# Fitting a minibinder to a cyanobacterial DUF1257 protein

The surface we covered had a helix with exposed hydrophobic side chains and, beside it, a strand whose backbone was open to pairing. It belonged to our target, a DUF1257 domain-containing protein from Cyanobacteriota. Every structure and outcome here was predicted by computation, and none was checked in an experiment.

The target: MSHFSTLRSKITDAELLKASLRDLGFTVETNTEVRGMGCQRVHADIVAVLDGSYDIGWVHNEDGTYSIVADLWGVARKHNLAELMTSVNQKYAVQQTLSAVAKRPGLQNANIQVKVRG

The starting binder, 72 residues long: QKKEILLIIISPKGKVAIYFFYSKSKKDKGKFVLAAIYYLTKKGKKLPSKYIALSNKSMDEVLDLFEKLASQ

Structure prediction before any mutation:
Amino acid sequence: MSHFSTLRSKITDAELLKASLRDLGFTVETNTEVRGMGCQRVHADIVAVLDGSYDIGWVHNEDGTYSIVADLWGVARKHNLAELMTSVNQKYAVQQTLSAVAKRPGLQNANIQVKVRG
Amino acid sequence: QKKEILLIIISPKGKVAIYFFYSKSKKDKGKFVLAAIYYLTKKGKKLPSKYIALSNKSMDEVLDLFEKLASQ
Repeated sequence: MSHFSTLRSKITDAELLKASLRDLGFTVETNTEVRGMGCQRVHADIVAVLDGSYDIGWVHNEDGTYSIVADLWGVARKHNLAELMTSVNQKYAVQQTLSAVAKRPGLQNANIQVKVRG
Repeated sequence: QKKEILLIIISPKGKVAIYFFYSKSKKDKGKFVLAAIYYLTKKGKKLPSKYIALSNKSMDEVLDLFEKLASQ
């Protein structure tokens, strides 16, 4: 019996997602397997490699969004998945904003500062 | 504990501060509440702030307003 769960997300941009994961300190792999309990594996388009024997994957949907695929029980042994997903979404929002600013000629001369509080 | 990320966009005509945080309210059901946004003109006039749900379209509206002010 597989312990892999699938969670929907609003993430659509693979490059921004990968940048967000790298900024959080994860090793990122593409088009590979997500490790689950035992020998269980599932394919994902983007994989964040976690410490231990488990990974988190993102699978591209037909509607352009990514779903999250992971063995939640395995991941929970060493990680708080809800906090991790919150961190990913936060970094992704920052990356989206930076991308939007970079695309605007009216903001080419703007100074951008990023500060972390917490 | 969740961290806040502050993005400050500074131009000669003003600045925008964007706070990134996550809301888990019943109404939002885990939706990301992107920003409390704060603008100042050169004369210090405070412009309306707004909570914006995470989407590229909403952020574009915020940046459109800022560019309009910065180009005057």

The binder's first strand ran along target N111 to R117, its second strand lay over the target helix around Q90 to T97, and its own helix reached target R104. Each trial was built on the best design so far, the incumbent, and compared with it.

## The strands and the target helix

Trial 1 paired the swaps F21Y and M59L. Binder F21 grazed target Q90, while M59, in the binder's helix, rested on T97. The variant scored level with the incumbent and was set aside. Both new residues kept those contacts, as one might expect of conservative replacements.

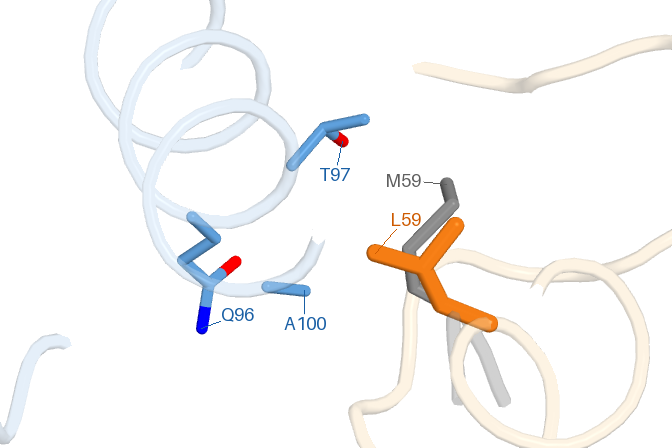
M59L near target Q96, T97 and A100, with the old side chain gray, the new one orange and target residues blue. Each close-up shows one of several predicted models, with close polar atoms joined by dashes; the text goes by what most predictions agree on, which may be fewer bonds.

Trial 2 tried F21Q, again at that glancing contact with target Q90. The modelled interface deteriorated sharply, and the binder could no longer be placed with confidence. So light a contact hardly explained the loss; perhaps an aromatic ring here supported the binder's own fold.

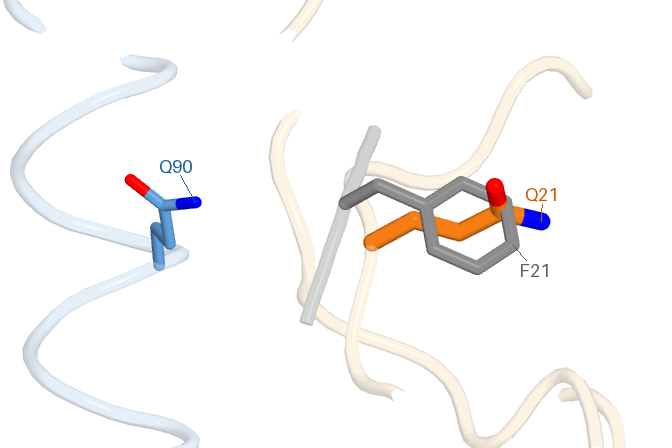
F21Q near target Q90, with the variant laid onto the earlier design's pose.

Trial 3 reversed a charge with E4K, where the binder's first strand hydrogen-bonded to target R117, backbone to backbone. The predicted effect was neutral, and E4 stayed. Lysine kept that bond, which needs no particular side chain.

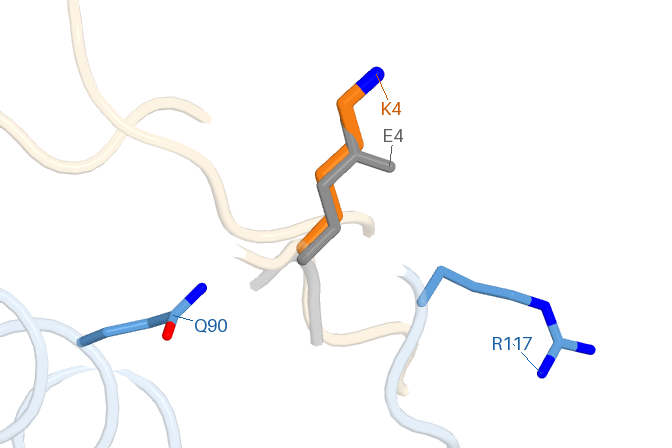
E4K beside target Q90 and R117.

## The loop and its neighboring strand

In trial 4 the swap was K29P, at a binder loop position with no lasting target contact. The modelled interaction got much stronger, and this became the incumbent. P29 settled against target K10, I11 and Y92 as the pose shifted. Binder P12 reached target L107 and A110, while some strand contacts went, including binder F20's backbone bond to Q90. Proline restricts the backbone and offers a nonpolar ring, so it may have both shaped the loop and given it something to dock with.

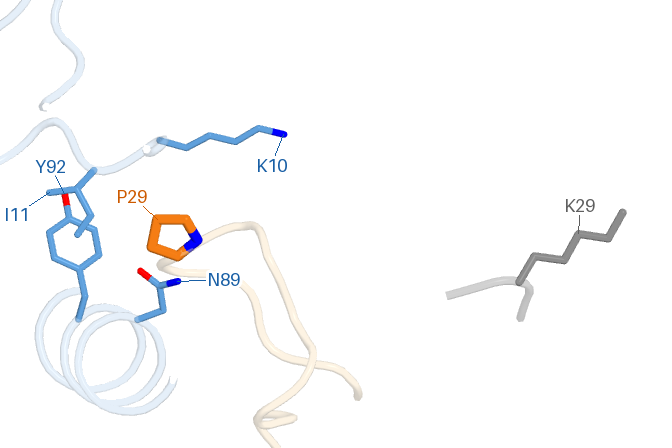
K29P with target K10, I11, N89 and Y92, the old binder laid onto the new pose.

Trial 5 introduced F20D in the binder's second strand, where phenylalanine leaned on target T97. It scored far below the incumbent. Aspartate found no steady partner, and binder I9 and P12 lost packing too. A short, charged side chain was probably a poor cover for this largely nonpolar stretch of helix.

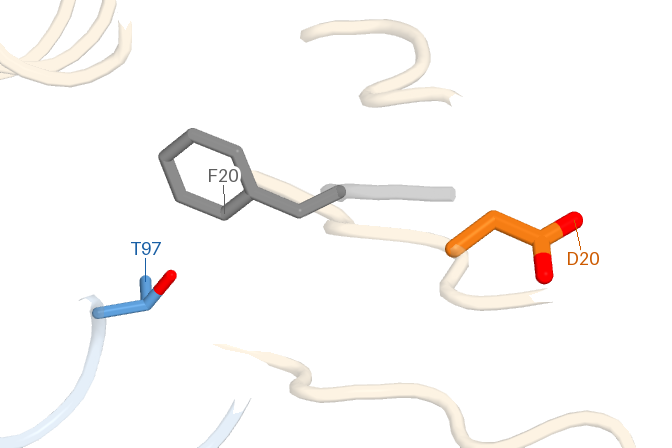
F20D opposite target T97.

Trial 6 made the swap V33P, at a loop residue without a steady hold on the target. The modelled interface improved, so P33 was carried forward. It only brushed target T97, and binder P12 and E67 both left target L107. The contacts did not explain the gain, though a stiffer loop might.

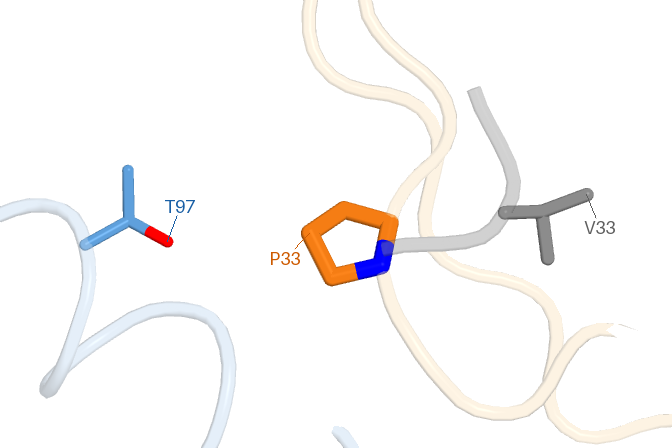
V33P near target T97.

## The paired strand

Trial 7 combined E4Y and L7F. Binder E4 by now had a salt bridge to target R117 as well as its backbone bond, and L7 sat against T97 and L98. The predicted effect was negative. Y4 kept the backbone bond and traded the bridge for packing, while F7 spread onto target V94, I112 and V114. Touching more residues need not mean fitting better, although neither swap could be blamed alone.

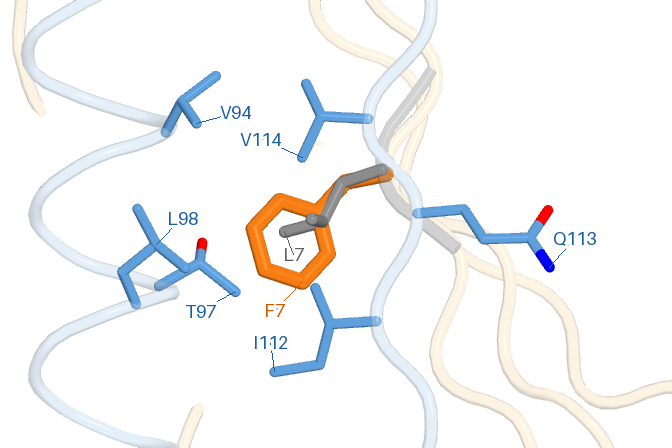
L7F among target V94, T97, L98, I112, Q113 and V114.

Trial 8 tested E4N against the same backbone bond and salt bridge to target R117. The modelled interaction got weaker. N4 lost steady contact altogether, and binder I5 left target Q90 and K91 for K115. Since lysine had been tolerated earlier, a disturbed strand pairing seemed a likelier cause than the missing negative charge.

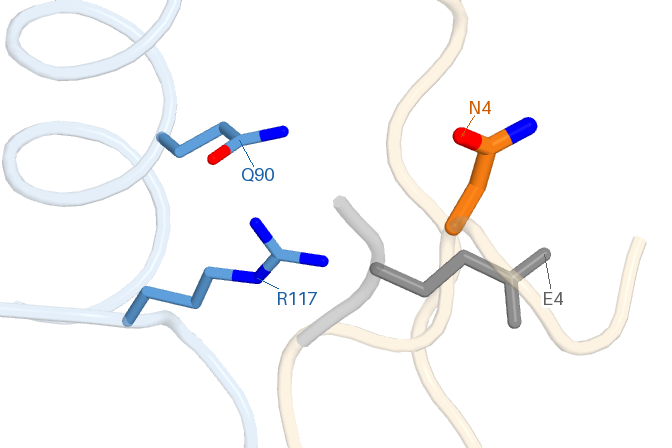
E4N with target Q90 and R117.

## Hydrophobic packing along the target helix

For trial 9, L63A shortened a binder helix residue that nestled against target A100, V101 and R104. This variant scored far below the incumbent, and its placement on the target was uncertain. Alanine's lone methyl group presumably could not fill the space that leucine had occupied.

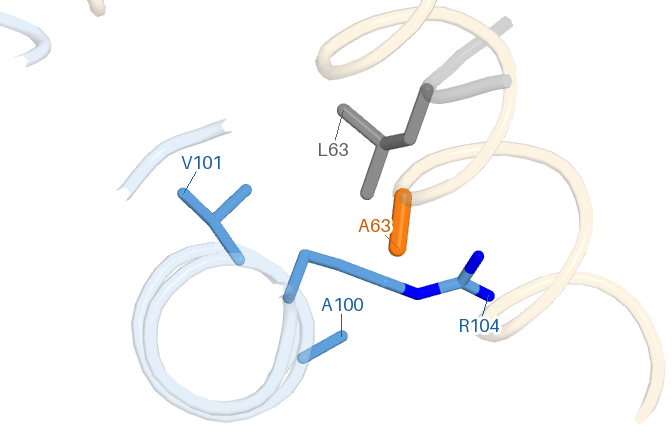
L63A facing target A100, V101 and R104.

Trial 10 brought together I5W and I8L. Binder I5 lay on target Q90, K91 and V94, while I8 paired with the backbone of Q113 and touched K115. The modelled interface deteriorated. L8 kept its backbone bond and packed on Q113, but W5 turned to K115, and binder E4 lost its backbone bond to R117. Tryptophan may have been too bulky, or losing strand-favoring isoleucines may have mattered; the trial could not separate the swaps.

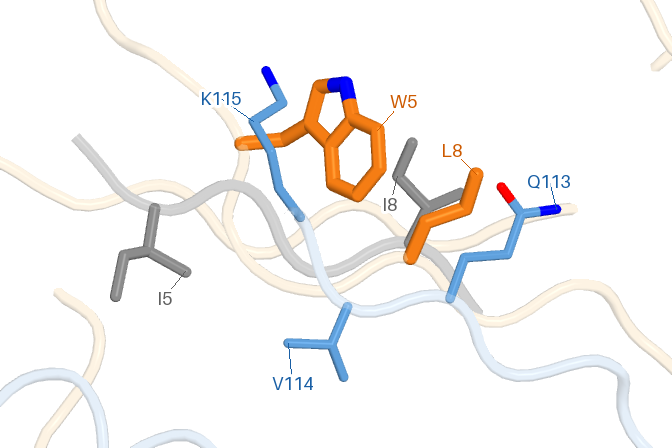
I5W and I8L with target Q113, V114 and K115, the old binder laid onto the new pose.

Trial 11 applied F20L and Y22E. Binder F20 touched target T97, and Y22 covered A93 and V94 while hydrogen-bonding to T97 and, through its backbone, to Q90. Together the swaps made the modelled interaction weaker. L20 moved onto A93 and V94, and E22 merely rested on Q90. Losing the rings and tyrosine's hydrogen bonds plausibly hurt, though each swap's share was unknown.

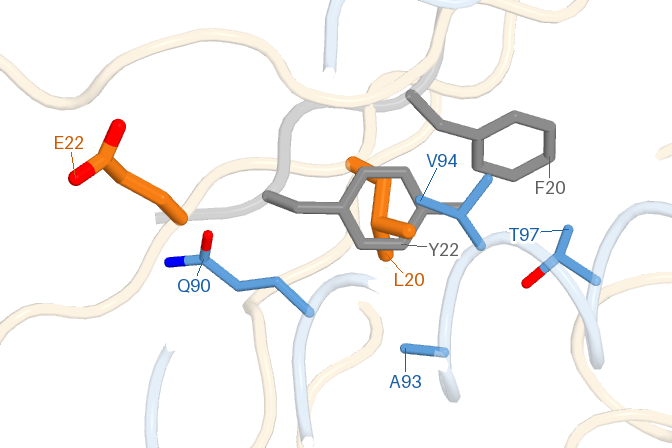
Y22E and F20L over target Q90, A93, V94 and T97.

## The rim of the interface

Trial 12 turned to K26M, at a binder loop residue that skimmed target A82 and T86. It scored about even with the incumbent and was not kept. M26 packed on target Q90 and A93 and made a backbone bond to N89, but binder K24 let go of S87 and Q90. The gains and losses may simply have cancelled.

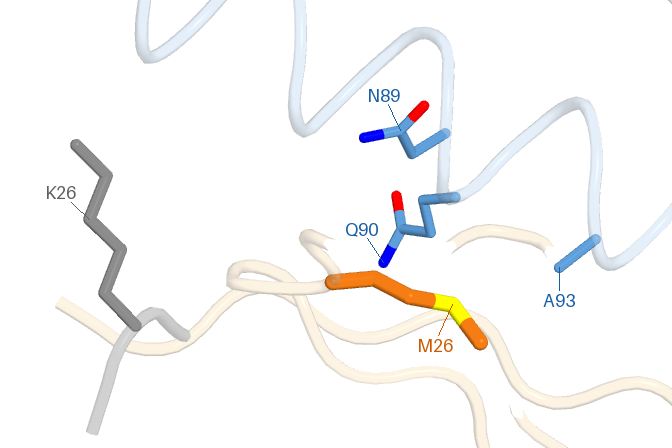
K26M near target N89, Q90 and A93, the old binder laid onto the new pose.

With E4G, trial 13 removed the side chain that formed the salt bridge to target R117. The modelled interaction was essentially unchanged, and the incumbent stood. Glycine preserved the backbone bond, and binder L6 came to rest on R117. Among the single swaps here, lysine and glycine kept the pairing and asparagine did not, suggesting that it mattered more than the bridge.

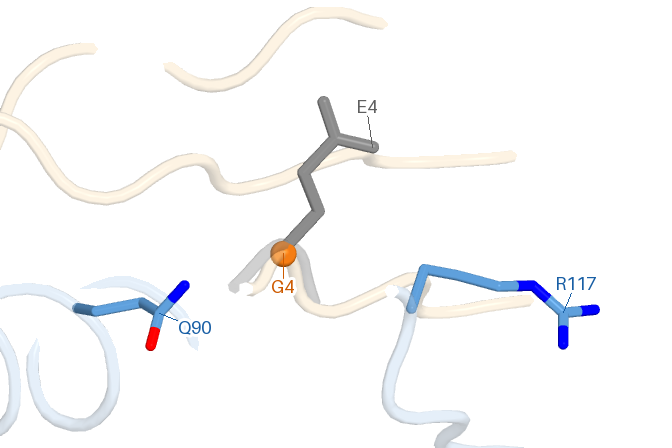
E4G alongside target Q90 and R117.

## The binder's helix and loops

Trial 14 was E67D. This binder helix glutamate formed a salt bridge with target R104, lay against R104 and G106, and hydrogen-bonded to the G106 backbone. The predicted effect was negligible, so E67 remained. Aspartate kept the bridge and touched L107 in place of G106, which suggested some latitude in side-chain length.

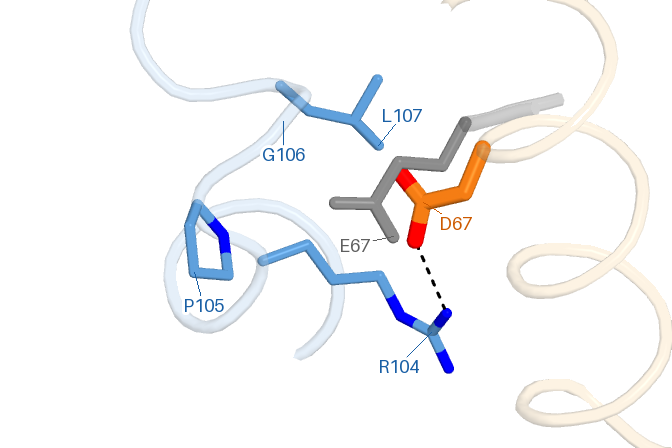
E67D with target R104, P105, G106 and L107.

Trial 15 joined G30N to L63F. Binder G30 had no persistent target contact, and L63 occupied the patch at target A100, V101 and R104. The pair scored above the incumbent and replaced it. N30 hydrogen-bonded to target Q96 and the backbone of K10, while F63 extended its patch to L107, although binder I9 lost some packing. An amide can tether a loop and a ring can cover more nonpolar surface, so either swap or both could have helped.

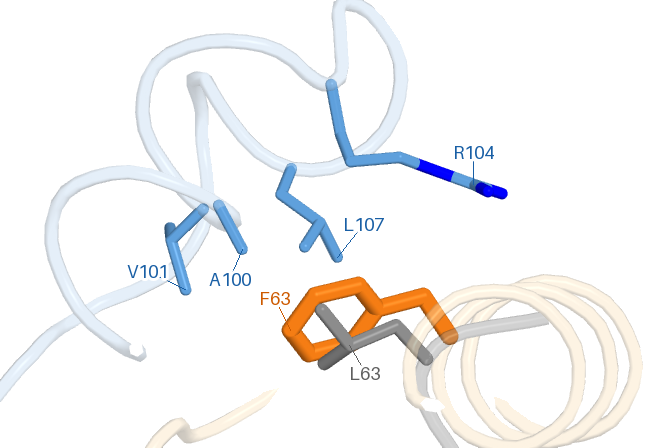
L63F against target A100, V101, R104 and L107.

In trial 16, L7M altered the binder leucine seated on target T97 and L98. The predicted effect was strongly negative. Methionine also reached target V94, I112 and V114, but the pose shifted and binder E4 lost its hold on R117, backbone bond included. Phenylalanine had reached the same residues in trial 7, so a longer side chain here may have pushed the paired strand out of place.

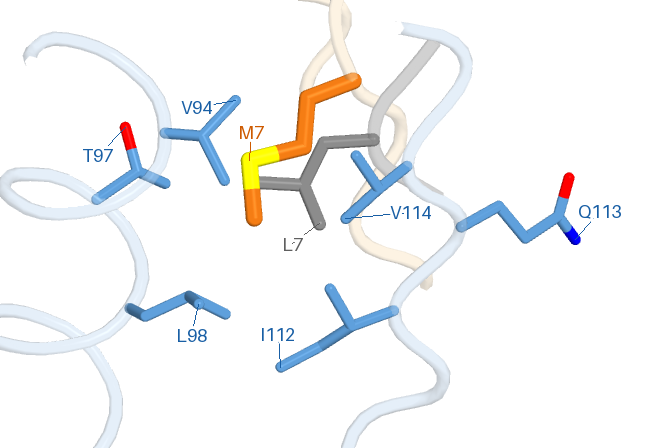
L7M amid target V94, T97, L98, I112, Q113 and V114.

Trial 17 used E67V, where the binder's glutamate bridged to target R104 and touched G106 and L107. The modelled interface held steady, and the swap was not adopted. Valine touched only G106. The bridge appeared dispensable, perhaps because binder D60 and D64 also offered R104 negative charges.

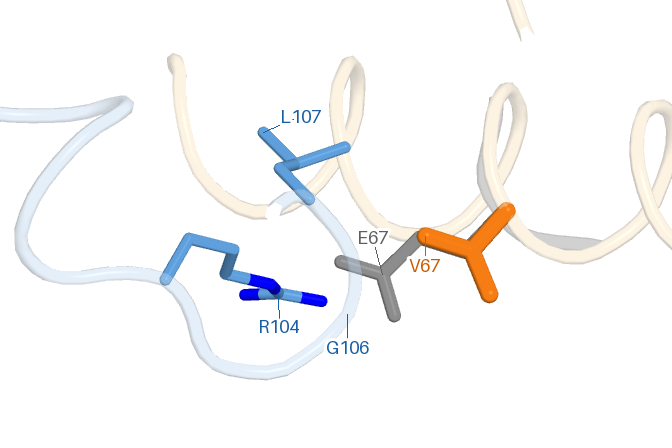
E67V near target R104, G106 and L107.

Trial 18 examined P12D, in a binder loop resting on target N109. The variant scored on a par with the incumbent, which stayed. Aspartate made the same contact, so this polar edge apparently had no special need for proline.

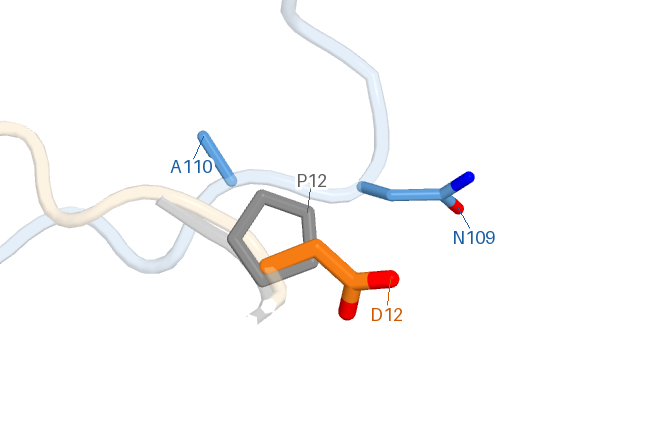
P12D beside target N109 and A110.

## The whole interface

The best design overall came from trial 15 and carried K29P, G30N, V33P and L63F. It scored far above the start, and its interface was predicted with confidence.

Its sequence: QKKEILLIIISPKGKVAIYFFYSKSKKDPNKFPLAAIYYLTKKGKKLPSKYIALSNKSMDEVFDLFEKLASQ

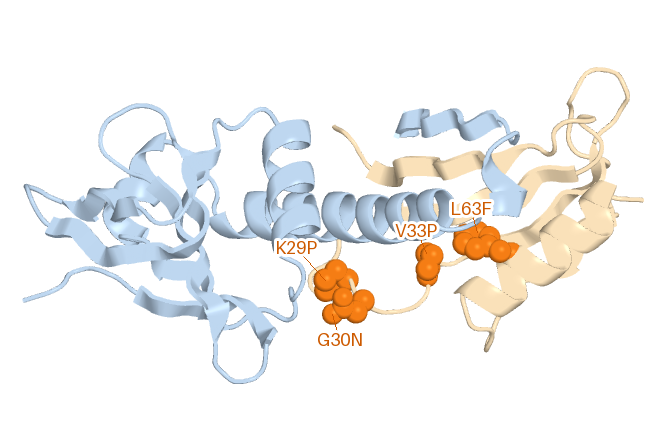
The whole final complex, with the target pale blue, the binder pale orange and the side chains that differ from the start as orange spheres.

So what did this target want? The predictions favored an intact backbone pairing from binder positions 4, 6, 8 and 10 to target R117, K115, Q113 and N111. Over the target helix they favored isoleucine at binder position 5, leucine at 7, aromatics at 20 and 22, and a large hydrophobic residue at 63, though the evidence for 5 and 22 came from paired swaps. They also favored an aromatic at 21, despite its slight contact.

In the binder's loop, the predictions favored proline at 29, near target Y92, and at 33, with asparagine at 30 supported only in company with F63. Acidic residues surrounded target R104, but the salt bridges from binder positions 4 and 67 could each be given up at little predicted cost. The choices to avoid were aspartate at 20, glutamine at 21, alanine at 63, methionine at 7, and swaps such as E4N that loosened the strand pairing.